# Substitutions in a nanobody against a RusA family nuclease

The target is a RusA family crossover junction endodeoxyribonuclease from Pseudoflavonifractor phocaeensis.

Target sequence: MVEFTVPGIHGKDRPRMTRGGHVYTPKATEDFEAKVQWHFRRAVHGPIVPLEGPVSVTIKAYHPIPRSAPKYKQQAMLSGDLVPLTKPDADNVLKLVLDALNGLAYLDDKQVTRLRYQKRYALEPAVYVRVEEAVREA

Starting nanobody, numbered sequentially along the chain: QVQLVESGGGLVQPGGSLRLSCAASRSISDIFRVGWYRQAPGKERESVASHLSYGIPKYADSVKGRFTISRDNAKNTVYLQMNSLKPEDTAVYYCTTYDVERDERSWGQGTQVTVSS

Predicted structure:
């Protein structure tokens, strides 16, 4: 089992137009993928040995509480009474994390047979990741 | 910042090979991620290959088995060996580094690779 938390939150974005109409991949997407890999490496102090069997992945996406929201909503977000209905979308965050960990946590993300994704609000945005062998009975 | 200078691009026939080099202005041994991106006319810039500081390479599906990334920390150089080249590999190839600890990204100016019969 390897678990870690990445500061910030980003997903796999569609390419975006910048000035002059040129297609450009956002810098933040590329940087966040590298941050996932870096934090994974720090959580594994020894040699990296990818899992080869079925894998279970757990992701908790902590979305930032908007400072512009009324105070009663901010308190409800902190308590968990309100959950994020905001971007980035779960599938985009998932795709970024799974792609980043190919050849590191596991050989190929087709090995992921169990997946749990949960959105939460937090004061500081973050993405929690846990990767482990899939448990047949759990 | 790290200054990056690519070389080794050019015109090559389909099925041919090229080796791209990227010289860095300082040590790359502690830089977590080095890599190659490419951009064809009218298309988005895409990752081609990356090489993590602990020696693990990662490749785009379109180039797996044909391209090999390596780094030589003693020479501060990143390489991309491109074999079995196809016309769809035609693009400007950019060397890049990302130092996660310093939050520092650097790009080269690019080198043109043209695969045409």
């Amino acid at each position: 089992m390897v678990e870690f938390t990445v500061p910030g939150i980003h997903g796999k974005d569609r390419p975006r137009m910048t000035r002059g109409g040129h297609v450009y991949t956002p810098k933040a997407t590329e940087d966040f993928e590298a941050k996932v890999q870096w934090h994974f490496r720090r959580a594994v102090h020894g040699p990296i040995v990818p899992l080869e069997g079925p894998v279970s992945v757990t992701i908790k996406a902590y979305h930032p509480i908007p400072r512009s929201a009324p105070k009663y909503k901010q308190q409800a977000m902190l308590s968990g009474d309100l959950v994020p209905l905001t971007k980035p979308d779960a599938d985009n965050v998932l795709k970024l994390v799974l792609d980043a960990l190919n050849g590191l946590a596991y050989l190929d993300d087709k090995q992921v047979t169990r997946l749990r994704y949960q959105k939460r609000y937090a004061l500081e945005p973050a993405v929690y990741v846990r990767v482990e062998e899939a448990v047949r009975e759990a | 910042q790290v200054q990056l200078v690519e070389s080794g691009g050019g015109l090559v026939q389909p099925g041919g090979s090229l080796r791209l080099s990227c010289a860095a202005s300082r040590s790359i041994s502690d830089i977590f991620r080095v890599g190659w991106y490419r951009q064809a006319p009218g298309k988005e810039r895409e990752s081609v290959a990356s090489h993590l500081s602990y020696g693990i390479p990662k490749y785009a599906d379109s180039v797996k088995g044909r391209f090999t990334i390596s780094r030589d920390n003693a020479k501060n150089t990143v390489y991309l060996q491109m074999n079995s080249l196809k016309p769809e590999d035609t693009a400007v190839y950019y060397c890049t580094t990302y130092d996660v600890e310093r939050d520092e990204r650097s790009w080269g100016q690019g080198t043109q690779v043209t695969v045409s019969s």

All structures and effects on binding described here are computed predictions, not measurements.

## CDR2 and the surface around target Q37

How do L52A and Y54Q together affect the starting design, our first template? In CDR2, L52 rests against target Q37 and L104, and Y54 against target R41, I48 and L104. The variant probably falls far short of the template, which is kept. It has no reliable placement on the target, perhaps because both substitutions remove nonpolar surface.

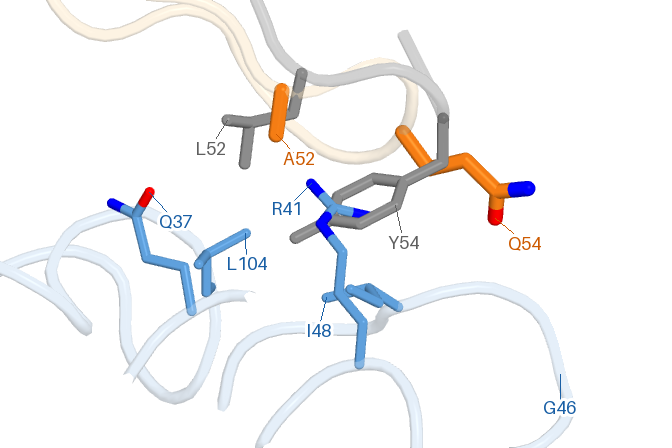
L52A and Y54Q near target Q37, R41, I48 and L104, with old side chains gray, new ones orange and target residues blue. Throughout, dashed lines are the polar contacts of just the one model drawn; some don't hold up in repeat predictions, and the text doesn't count them.

How is binding affected by L52F, which replaces the leucine touching target Q37 and L104? Very favorably, the prediction says, and this variant becomes the template. The nanobody shifts, and F52 lies against target A34, Q37 and W38, a helical patch that a broad ring probably covers better. Binder I31 takes over from F32 at target W38, and binder R33 gains packing against target E30 and D31.

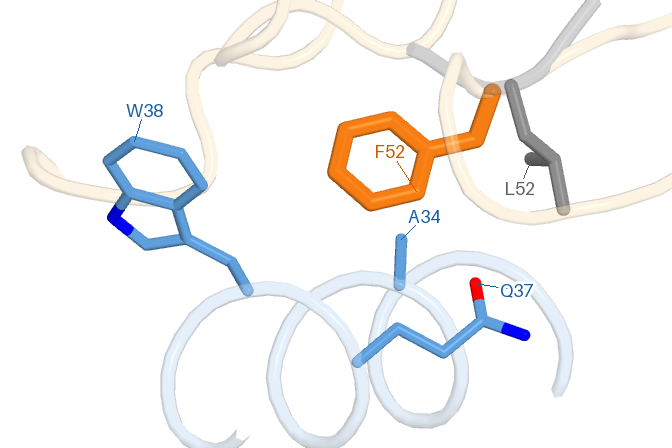
L52F with target A34, Q37 and W38, the old binder overlaid on the new pose.

## The loops along the helix from target K27 to R41

Does R33Y, which removes CDR1's salt bridges to target E30 and D31, outperform the template? No, it is predicted to do far worse. No convincing complex emerges, likely because a rigid, neutral ring is a poor substitute for a flexible positive side chain beside these acids.

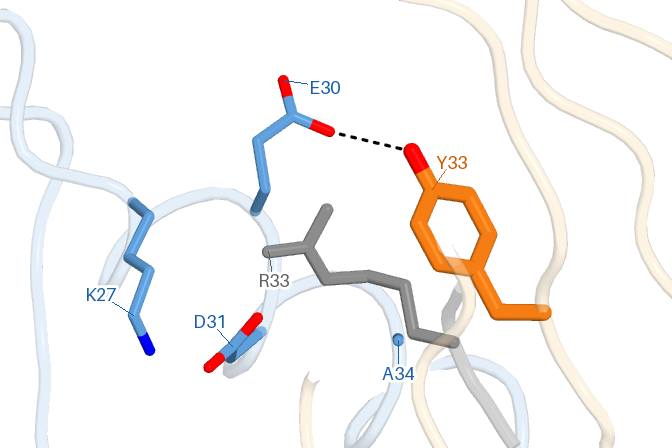
R33Y beside target K27, E30, D31 and A34.

Which is predicted to bind more tightly, the template or a variant with F52S and Y98L? F52 covers target A34, Q37 and W38, while Y98 in CDR3 meets target D31 and K35. The template comes out ahead, by a wide predicted margin. The variant's position is uncertain, and the loss of either aromatic ring could be responsible.

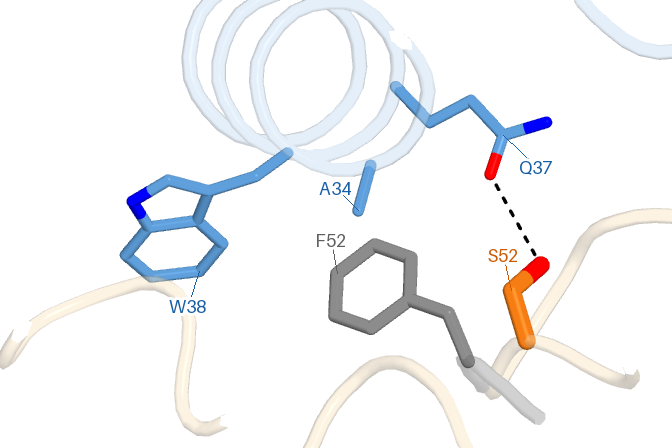
F52S facing target A34, Q37 and W38.

What do V100L and R105L do to the design? In CDR3, V100 contacts target A34, K35 and W38, and R105 forms a salt bridge with target D31 while lying against the similarly charged K27. The pair probably underperforms the template badly. It finds no dependable pose, which could reflect crowding at 100, lost polarity at 105, or both.

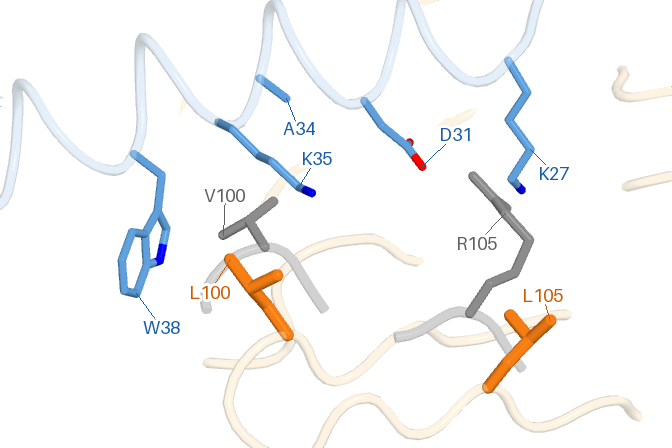
V100L and R105L among target K27, D31, A34, K35 and W38.

How does binding respond to R105I alone, replacing that arginine beside target K27 and D31? It is predicted to suffer greatly. The binder again cannot be placed reliably, suggesting that a hydrocarbon side chain does not suit these charged neighbors.

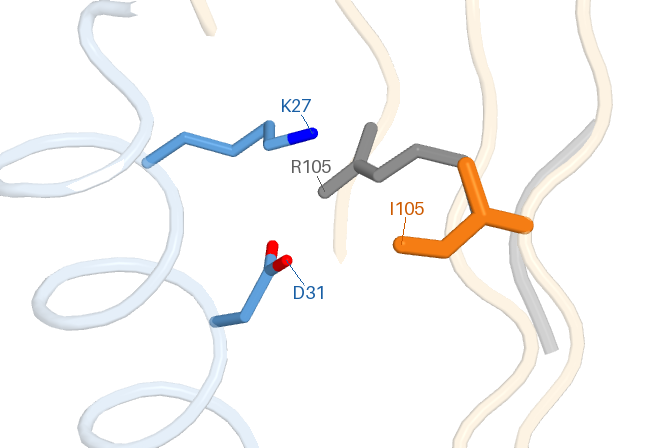
R105I overlaid on the earlier pose, with target K27 and D31.

Do Y54L and R105N together outperform the template? Y54 now touches target W38, R41 and L104, and R105 still sits by target K27 and D31. Yes, predicted binding improves, and both substitutions join L52F in the template. L54 keeps the tyrosine's partners and adds target Q37, while N105 hydrogen-bonds to target K27, which binder T96 now touches too. Trading charge repulsion for a hydrogen bond may repay the lost salt bridge, but this trial cannot credit either substitution alone.

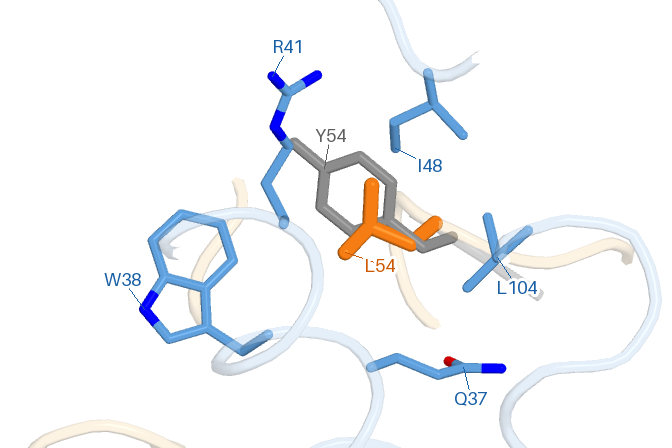
Y54L among target Q37, W38, R41, I48 and L104.

Is the template or a variant with F52L and L54K predicted to be the tighter binder? F52 and L54 together cover target A34, Q37, W38, R41 and L104. The template is expected to bind far more tightly. The variant has no clear docking position, plausibly because it gives up a ring and brings a positive charge near target R41.

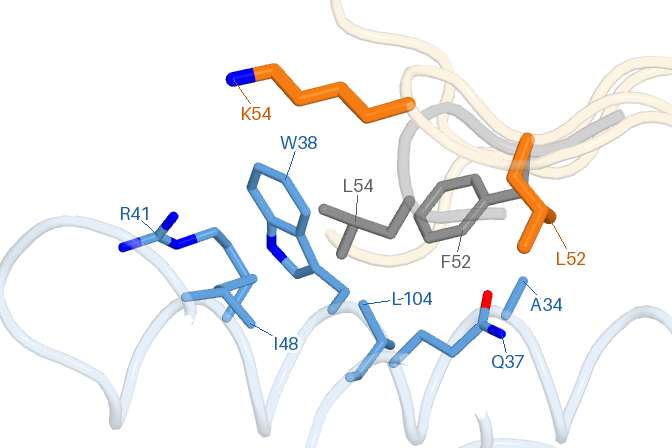
F52L and L54K overlaid on the earlier pose, with target A34, Q37, W38, R41 and L104.

How does Y98K fare, replacing the CDR3 tyrosine that leans on target D31? It probably performs far below the template. Lysine could in principle pair with the aspartate, but no trustworthy complex appears. The ring may supply packing or loop support that a flexible chain cannot.

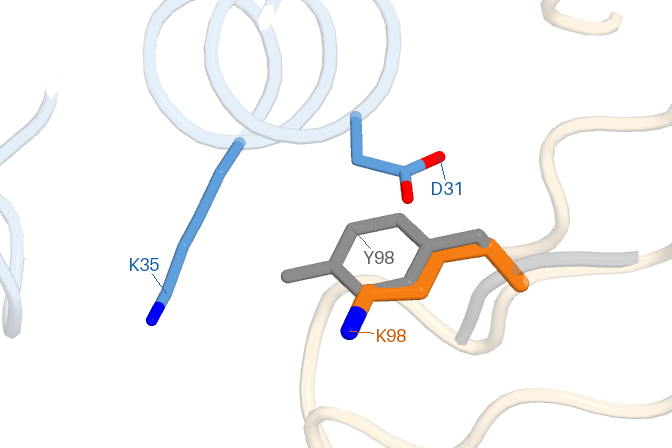
Y98K overlaid on the earlier pose, near target D31 and K35.

## The rim and center of the interface

How is binding affected by D30T, at a CDR1 aspartate that only grazes target W38? Negatively, according to the prediction. T30 makes no lasting contact with the target, though so small a change in contacts hardly explains the decline.

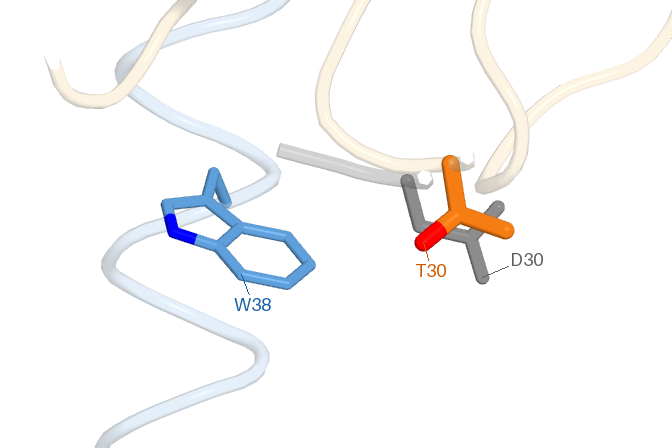
D30T next to target W38.

Does F52L, restoring leucine where the ring meets target A34, Q37 and W38, beat the template? No, its computed binding is far poorer. L52 still reaches target A34 and Q37 but misses W38. Binder L54 also loses target Q37 and W38, and binder R33 loses its packing on target D31, so the ring appears to seat neighboring residues as well as itself.

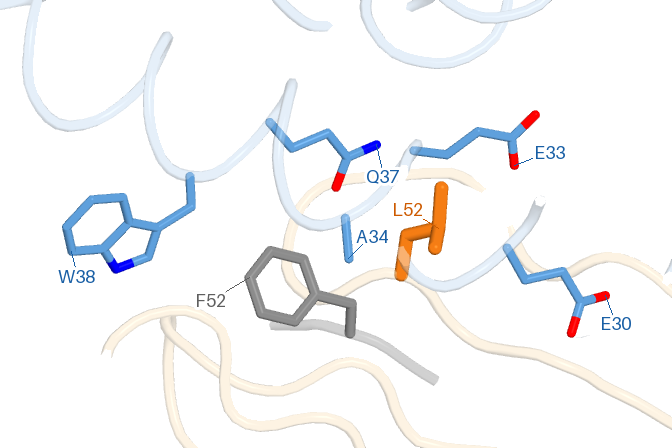
F52L with target E30, E33, A34, Q37 and W38.

Which is expected to hold the target better, the template or a variant with D30N and Y98T? Binder D30 brushes target W38, and Y98 rests on target D31. The prediction strongly favors the template. The variant lacks a settled pose, as do the earlier ones without Y98, although D30N may share the blame.

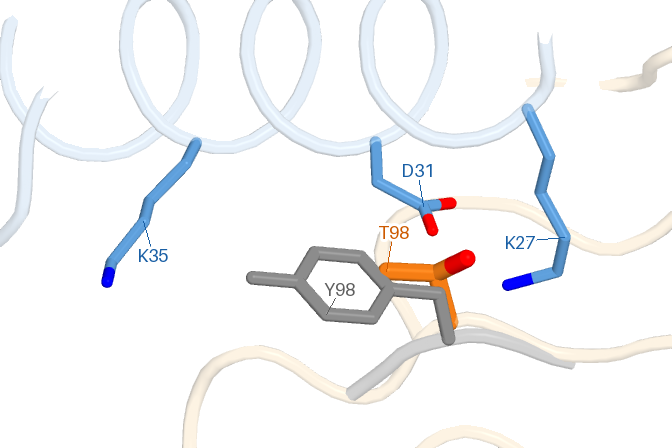
Y98T overlaid on the earlier pose, near target K27, D31 and K35.

What is the effect of N105W, at the CDR3 asparagine hydrogen-bonded to target K27? The variant probably trails the template by a long way. Its binding mode is unresolved, and a bulky, largely nonpolar ring likely fits this charged spot poorly.

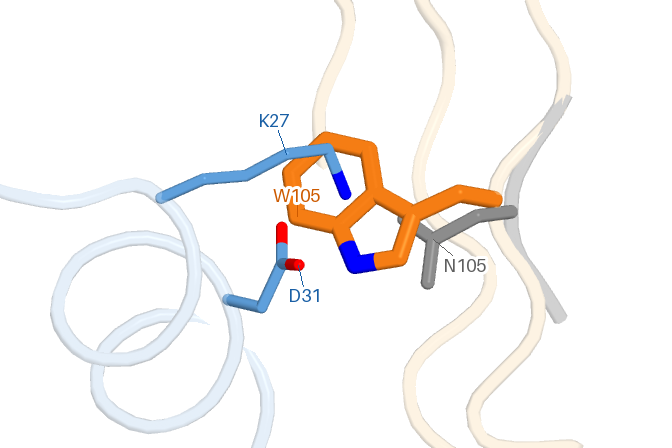
N105W overlaid on the earlier pose, beside target K27 and D31.

How does binding change with R33N, at the arginine that pairs with target E30 and D31 and touches A34? It is predicted to weaken. N33 stays against target A34 and hydrogen-bonds to D31 and the backbone of E30, while binder Y37 and T96 gain hydrogen bonds to target K27. These neutral bonds seem to replace the salt bridges only in part, though the loss is smaller than with tyrosine.

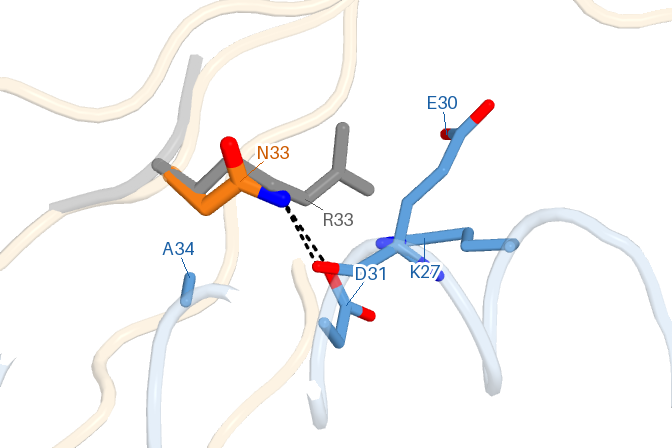
R33N among target K27, E30, D31 and A34.

## The loops around target E33, A34 and W38

Do F52M and K58H outperform the template? In CDR2, F52 sits on target A34, Q37 and W38, and K58 forms a salt bridge with target E33. No, they are predicted to do much worse. M52 contacts target E33 and A34 instead, and H58 has no steady partner. Binder I31 and L54 leave target W38 as binder F32 returns to it. Losing either the ring or the charge could explain the result.

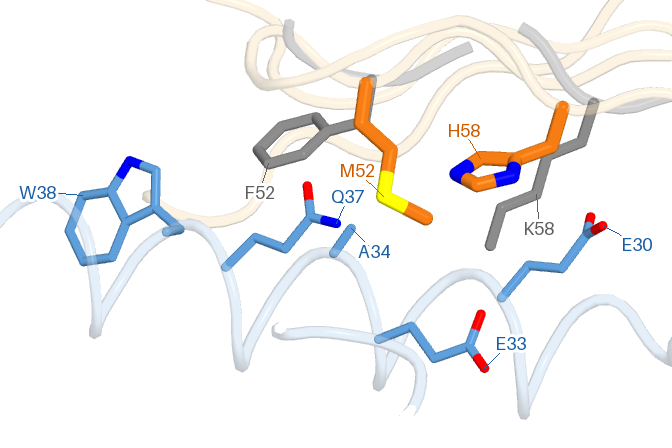
F52M and K58H with target E30, E33, A34, Q37 and W38.

Which is expected to bind more tightly, the template or a variant with F52Y and V100D? Both old residues touch target A34 and W38, with F52 also reaching Q37 and V100 reaching K35. The template is predicted to lead by far. The variant cannot be positioned with confidence, perhaps because burying a hydroxyl or a carboxylate against this nonpolar patch is costly.

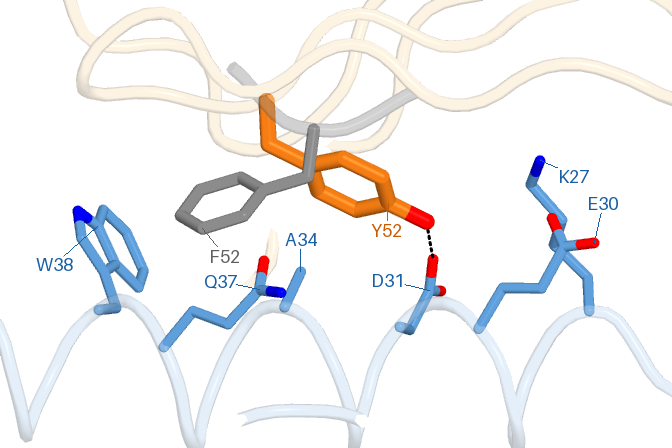
F52Y shown with target E30, D31, A34, Q37 and W38.

How do F52L and L54Y affect the design, restoring the original CDR2 where it now covers target A34, Q37, W38, R41 and L104? The variant probably falls far behind the template. Y54 reaches target I48 and hydrogen-bonds to the backbone of Q37, but L52 only skims target A34 and Q37, and neither touches W38. Binder R33 also loses packing against target E30 and D31. Tyrosine apparently cannot make up for the missing phenylalanine.

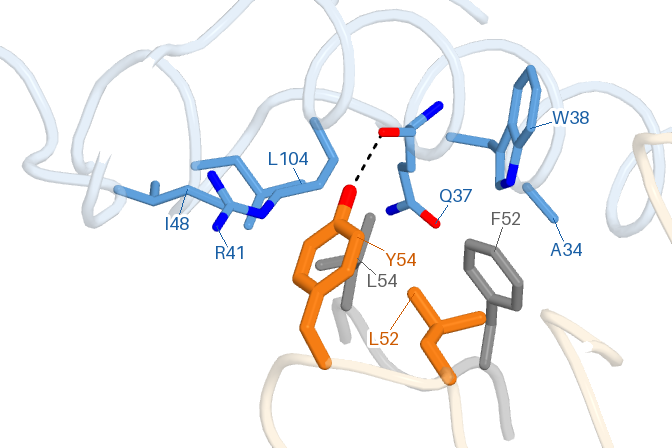
F52L and L54Y with target A34, Q37, W38, R41, I48 and L104.

How is binding affected by D30M, at the CDR1 aspartate just within reach of target W38? Unfavorably, in the prediction. M30 does settle against target W38, so the contacts do not explain the loss. Since threonine also does worse, the aspartate's charge or its influence on loop shape may matter.

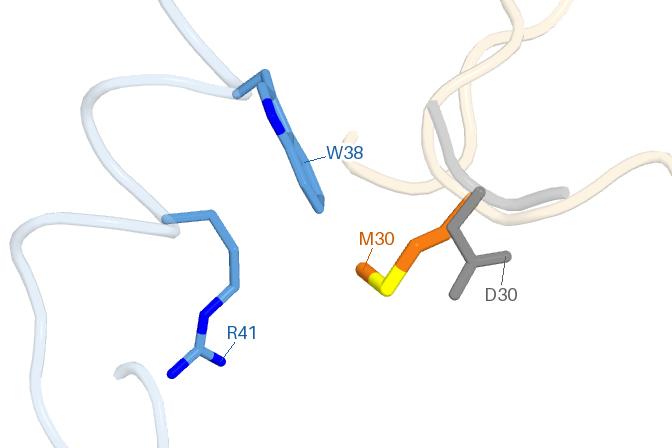
D30M near target W38 and R41.

## The interface as a whole

The best design carries L52F, Y54L and R105N, and is predicted to bind far better than the starting nanobody.

Its sequence: QVQLVESGGGLVQPGGSLRLSCAASRSISDIFRVGWYRQAPGKERESVASHFSLGIPKYADSVKGRFTISRDNAKNTVYLQMNSLKPEDTAVYYCTTYDVERDENSWGQGTQVTVSS

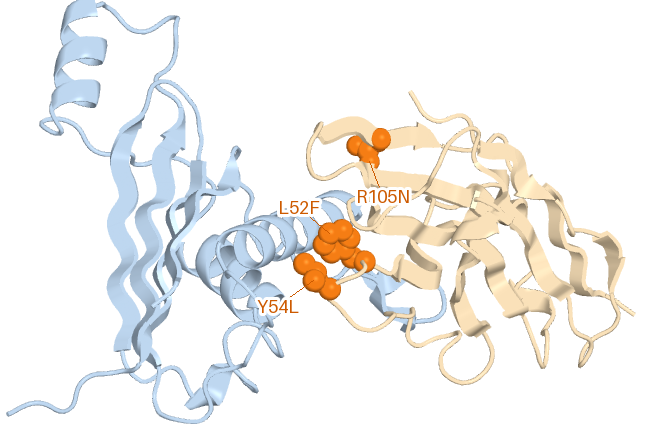
The final complex, with the target pale blue, the binder pale orange and the side chains from L52F, Y54L and R105N as orange spheres.

The predictions favor nonpolar cover for the target helix around A34, Q37 and W38. Phenylalanine at binder position 52 has the clearest support, with L54, V100 and I31 packing around the same patch. The charged surroundings suit complementary partners: binder R33 for target E30 and D31, K58 for target E33, and a small polar N105 for target K27. Binder E101 and D103 pair with target R42 and K35, though no trial tests them, and the evidence for L54, K58 and V100 comes only from paired substitutions.

The predictions also favor keeping binder Y98 and D30, despite their modest contacts. They disfavor a smaller side chain at 52, a neutral one at 33 and a hydrophobic one at 105, and, less certainly, a charge at 54 or 100.